Client: A phenylalanine on a strand of my target, a LytTR family DNA-binding domain-containing protein from Fructilactobacillus sanfranciscensis, sits beneath my nanobody.

Target: MLFLPQIVRFYTENGAVICETDNQHHYRIKERIYFLHNQLPKEMFLQISSAEIVNINKIDYFSLSKAGRYQINLTNGTLTYVSRRFVKTIKEDLS

Starting nanobody: QVQLQESGGGLVQPGGSLRLSCAASGSIIEINHVGWYRQAPGKQREPVAISLTERLLLYAEPVKGRFTISRDNAQNKVYLQMNSLKPEDTAVYYCWLRDDDTEDDSWGQGTQVTVSS

Consultant: That is F62, numbering each chain sequentially rather than by an antibody scheme. Every structure, gain, loss and tie here is a computational estimate. Changes are in the binder, the residues they touch are the target's, and each step starts from the running best.

Client: In CDR2, R55 touches target L94 and hydrogen-bonds to the K42 backbone. Could R55Q boost binding?

Consultant: No, predicted binding stays about level, so R55 remains. Glutamine loses L94 but keeps the hydrogen bond, which apparently needs no positive charge.

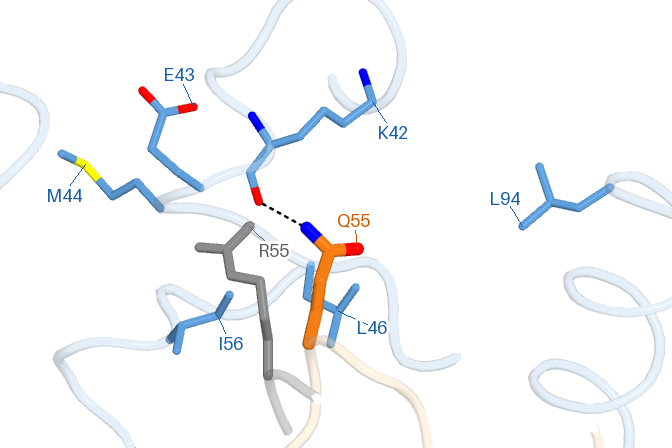
R55Q near target K42 and L94, with the old side chain gray, the new orange and target residues blue. Dashes in these pictures mark polar contacts in a single prediction; the text counts only contacts that most of the models share.

Client: L52, also in CDR2, rests on target Y70. Is L52H a help, a hindrance or neither?

Consultant: A large predicted hindrance. No reliable pose emerges, perhaps because polar histidine replaces leucine poorly against that ring.

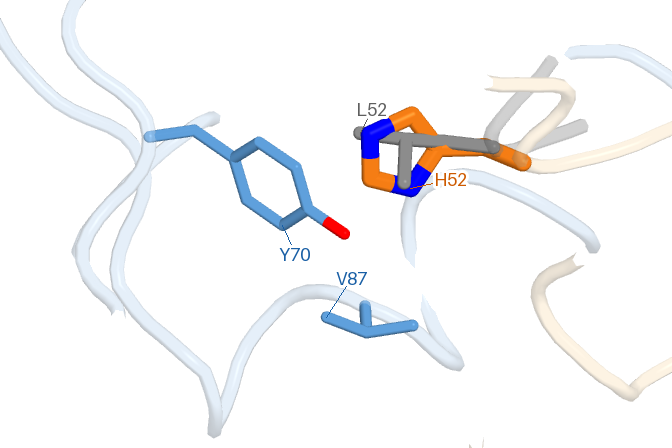
L52H with target Y70 and V87.

Client: Predict the outcome of I50N/Y59F/R98G. In CDR2, I50 contacts target F62 and Y70, and Y59 pairs backbones with F62. CDR3's R98 grazes Y70.

Consultant: Complex formation is predicted to be disfavoured. The binder shifts: N50 hydrogen-bonds to Y70, F59 pairs with target L64, and G98 brushes R84. Losing the hold on F62 may explain it, though no single change is isolated.

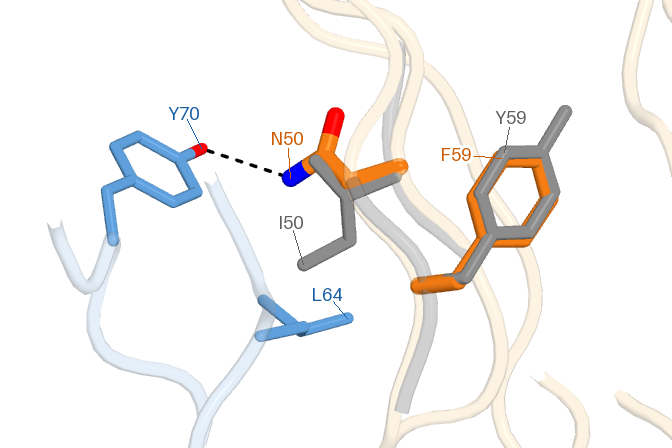
I50N and Y59F with target L64 and Y70, the old binder overlaid on the new pose.

Client: CDR1's E30 skims target K91, while CDR2's L58 lies against F62, Y70 and I72. Could E30D/L58I strengthen binding?

Consultant: No, it is predicted to weaken it greatly. D30 has no steady partner, I58 slides toward S63 and L64, and the backbone pairing with F62 breaks. Isoleucine, branching nearer the backbone, may fit poorly.

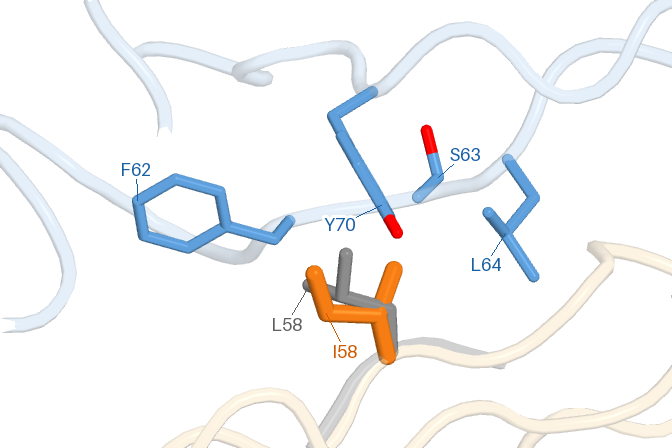
L58I with target F62, S63, L64 and Y70, the old binder overlaid on the new pose.

Client: T53 in CDR2 touches target K91. Your verdict on T53H?

Consultant: A predicted help, and the new running best. Histidine keeps K91 and reaches L94, so its ring plausibly covers more of that helix.

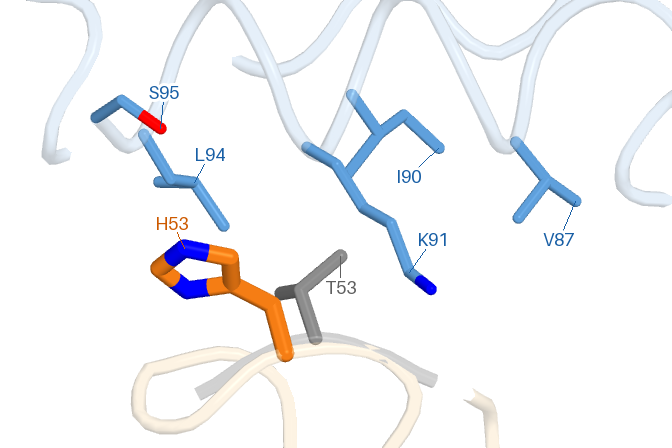
T53H near target K91 and L94.

Client: CDR1's H33 now hydrogen-bonds to target Y70 and touches V87, while CDR2's L56 meets target L46 and I56. What does H33L/L56V do to the complex?

Consultant: It is predicted to disfavour it. L33 keeps V87 but cannot hydrogen-bond through its side chain, and the shorter V56 only grazes the hydrophobic patch. Either could account for the loss.

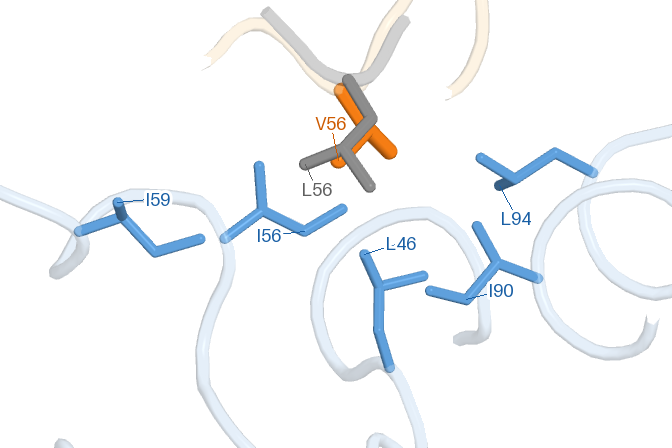
L56V with target L46, I56, I90 and L94.

Client: L56 sits in that patch, and CDR3's E103 forms a salt bridge with target R84. Could L56S/E103D boost binding?

Consultant: No, predicted binding falls sharply, with no dependable pose. I suspect small, polar serine leaves the patch uncovered, since aspartate preserves the charge at 103.

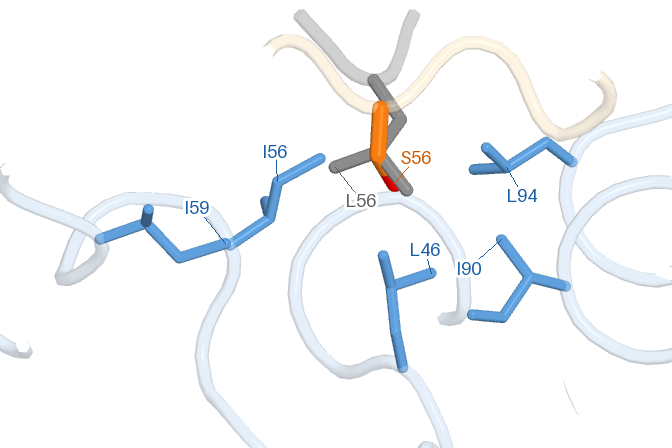
L56S near target L46 and I56, the variant overlaid on the earlier pose.

Client: L58 contacts target I59 and F62, and E103 pairs with R84. Does L58V/E103F help or hinder?

Consultant: It is expected to hinder badly, and the model finds no convincing placement. Valine shortens a hydrophobic contact and phenylalanine removes a charge, so both are suspects.

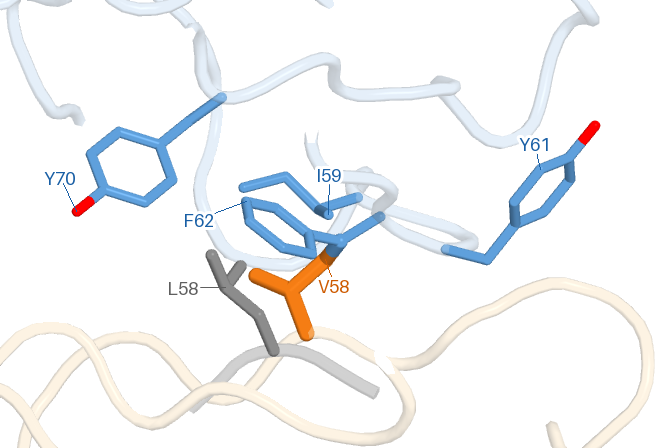
L58V with target I59, F62 and Y70.

Client: Predict E30S/I31G/H53T. E30 has no steady partner, the backbone of neighbouring I31 hydrogen-bonds to target K91, and H53 covers K91 and L94.

Consultant: Complex formation is predicted to be about unaffected, so the running best stands. S30 stays free, G31 keeps the backbone bond, and T53 merely brushes V87. New contacts, binder L56 with target V82 and binder D100 with target K88, may offset losing histidine.

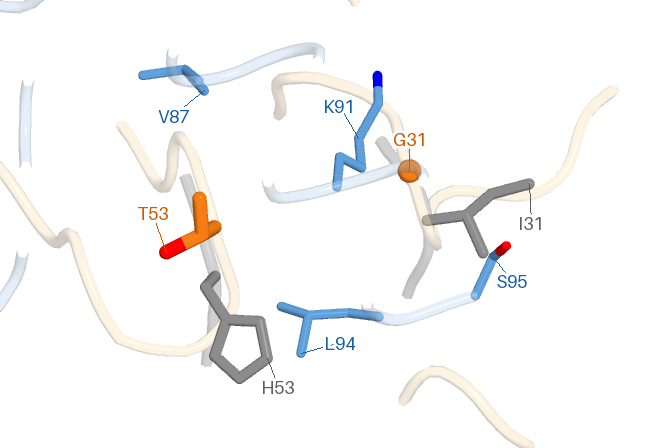
H53T and I31G near target V87, K91 and L94.

Client: R98 only grazes target Y70. Could R98E improve binding?

Consultant: Yes, it is predicted to, and it joins the running best. Glutamate forms a salt bridge with target R84. Turning like charges into opposite ones presumably outweighs the hydrogen bonds lost by binder I31 and H33.

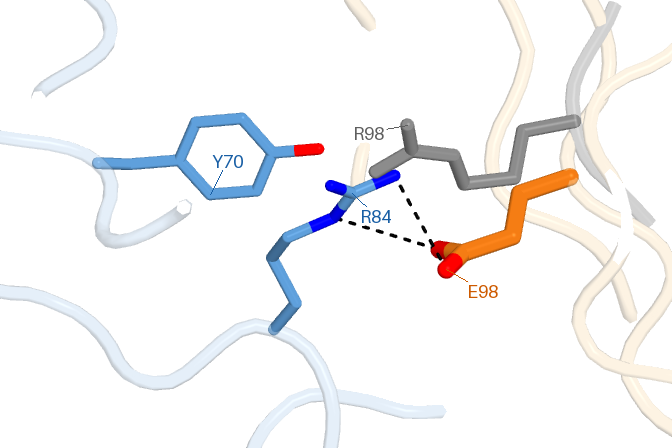
R98E with target Y70 and R84.

Client: L56 touches target L46, and E98 holds R84. What is your verdict on L56Y/E98R?

Consultant: A major predicted hindrance, with no trustworthy pose. Restoring arginine undoes the charge match, and tyrosine may be too bulky for the patch.

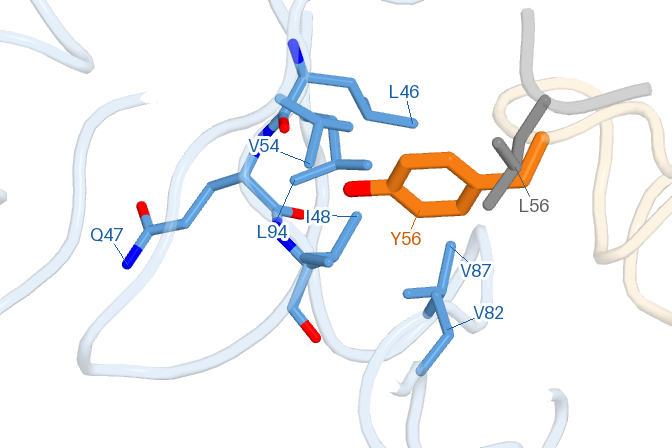
L56Y near target L46 and L94, the variant overlaid on the earlier pose.

Client: H33 now leans on target R84, and E103 just reaches K88. How does H33T/E103D affect complex formation?

Consultant: It is predicted to favour it, and both changes carry forward. T33 hydrogen-bonds to K91, D103 forms a salt bridge with R84, and binder H53 gains a hydrogen bond to target S95. Shorter side chains may align these polar partners better, though the credit cannot be divided.

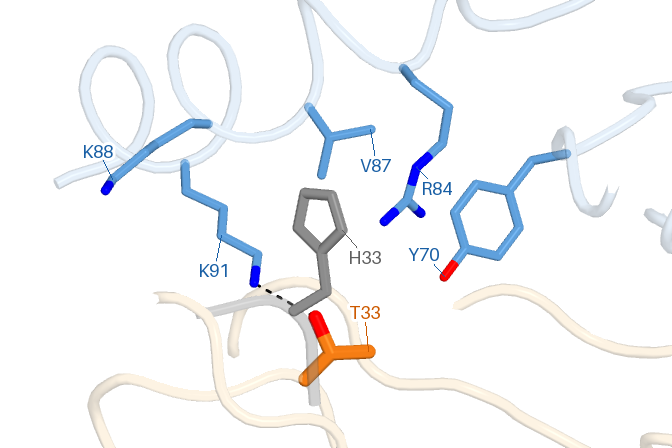
H33T near target R84, V87 and K91.

Client: Y59 pairs backbones with target F62. Could Y59F alone boost binding?

Consultant: No, it is predicted to reduce binding greatly. The pairing moves to target L64, and binder P47 and I50 leave F62. The missing hydroxyl may have supported the pose, but the contacts do not show how.

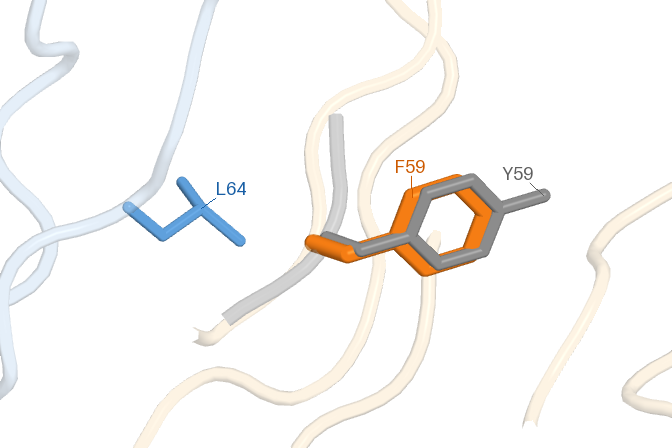
Y59F with target L64, the old binder overlaid on the new pose.

Client: I31 skims target K91, and L58 contacts target I59, F62 and Y70. Is I31M/L58F a help or a hindrance?

Consultant: A predicted hindrance. M31 still skims K91, while F58 spreads onto S63, L64 and Q71. The larger ring may displace the binder, whose P47 and I50 again lose F62.

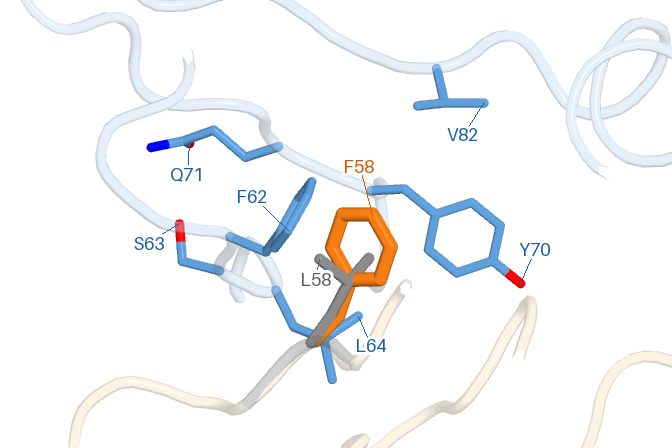
L58F near target F62, L64 and Y70, the old binder overlaid on the new pose.

Client: Predict H53N/L56F/D103E. H53 engages target L94 and S95, L56 meets target L46, I56 and L94, and D103 pairs with R84.

Consultant: Complex formation is predicted to be strongly disfavoured. The pose shifts, N53 bonds to the K91 backbone, F56 moves toward F62 and I90, and E103 hardly reaches R84. Several anchors slip together, probably compounding the loss.

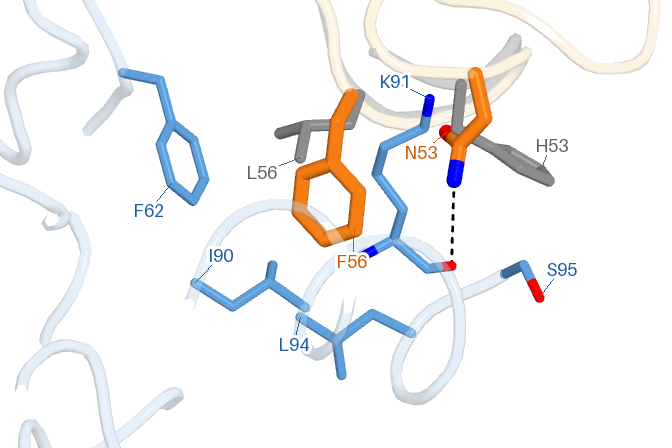
L56F and H53N near target F62, K91 and L94, the old binder overlaid on the new pose.

Client: I50 rests on target F62 and Y70, with L56 in its usual patch. Could I50Y/L56F tighten binding?

Consultant: No, predicted binding drops steeply. Y50 trades F62 for L64, and F56 again leaves target L46 and I56. The rings seem too large to seat in the original pose.

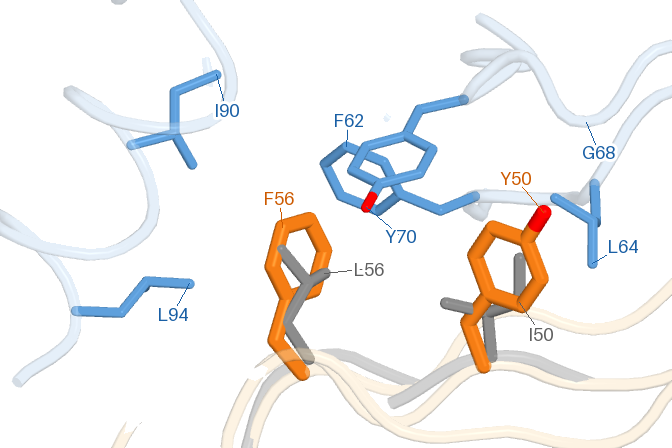
L56F and I50Y near target F62, L64 and Y70, the old binder overlaid on the new pose.

Client: CDR1's I28 and CDR2's L57 have no steady target partners, and I31 skims K91. Your verdict on I28T/I31G/L57P?

Consultant: A predicted help, and all three enter the running best. The contacts are essentially unchanged and do not explain it. Altered loop shape is one possibility.

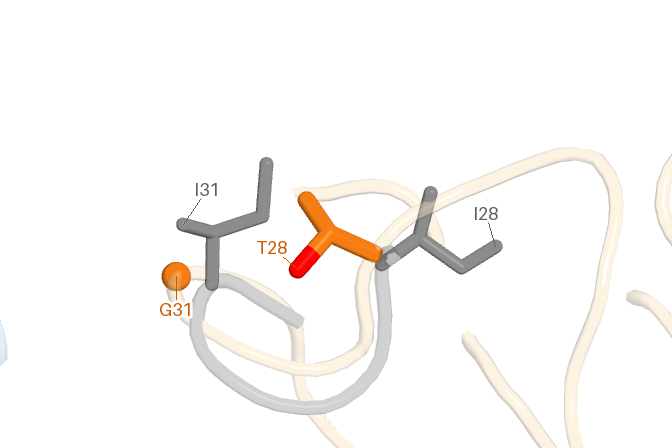
I31G and I28T, with no target residue close enough to draw.

Client: T33 hydrogen-bonds to target K91, and L56 meets target L46, I56 and L94. What follows from T33L/L56R?

Consultant: The complex is predicted to be heavily disfavoured, with no settled pose. Leucine removes a hydrogen-bonding group and arginine brings charge to a hydrophobic patch, and either could be costly.

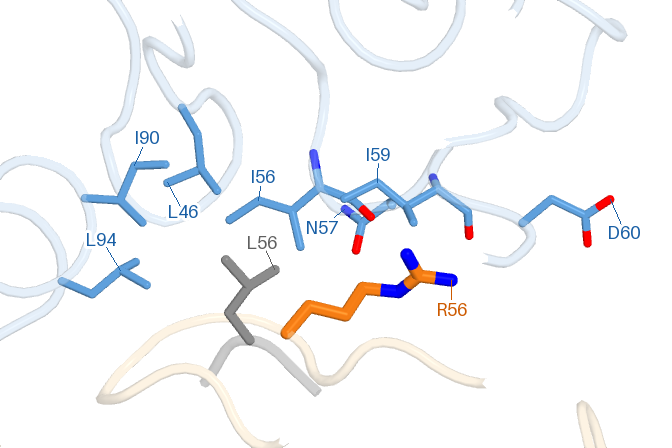
L56R near target L46, I56 and L94, the variant overlaid on the earlier pose.

Client: I50 touches target F62 and Y70, L52 touches Y70, and CDR3's D100 lies against K88 and forms a salt bridge with K91. Could I50E/L52E/D100Q boost binding?

Consultant: No, it is expected to weaken binding severely, leaving no credible pose. Burying acids against aromatic rings is probably costly, and glutamine cannot maintain the salt bridge.

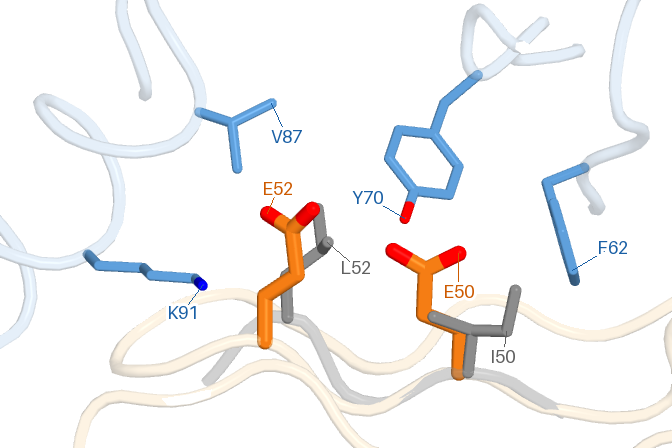
L52E and I50E near target F62 and Y70, the variant overlaid on the earlier pose.

Client: Which design is best overall?

Consultant: The one carrying I28T/I31G/H33T/T53H/L57P/R98E/E103D. Its predicted binding is far better than the start's, and its interface is modelled with confidence.

Final nanobody: QVQLQESGGGLVQPGGSLRLSCAASGSTIEGNTVGWYRQAPGKQREPVAISLHERLPLYAEPVKGRFTISRDNAQNKVYLQMNSLKPEDTAVYYCWLEDDDTDDDSWGQGTQVTVSS

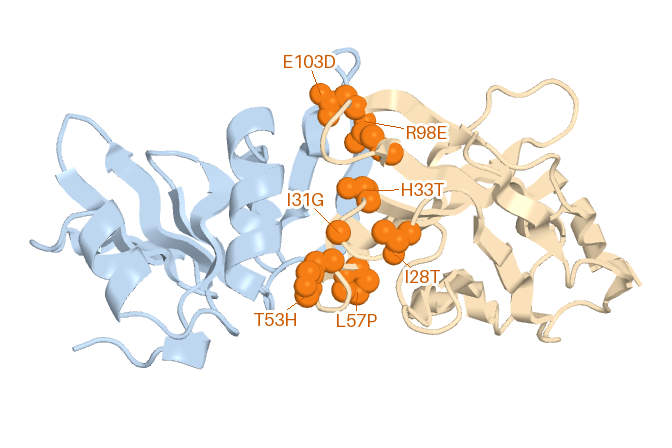
The final complex, target pale blue and binder pale orange, with side chains that differ from the start as orange spheres.

Client: So what does this target want?

Consultant: The predictions favour a closely fitted hydrophobic centre. Binder P47, I50, L52 and L58 cover the target surface around F62 and Y70, while L56 fills the patch of target L46, I56 and L94. Binder Y59 pairs backbones with F62 and does better as tyrosine than phenylalanine.

Around that centre, they favour acids at binder 98, 100, 101 and 103 facing target R84, K88 and K91. Threonine at 33 and histidine at 53 supply hydrogen bonds to target K91 and S95, and framework K64 pairs with target D60.

Avoid a positive charge at 98, and be wary of polar, charged or reshaped side chains at 50, 52, 56 and 58, although most of those were tried alongside other changes. Every variant that slid the binder along the F62 strand toward target L64 has weaker predicted binding.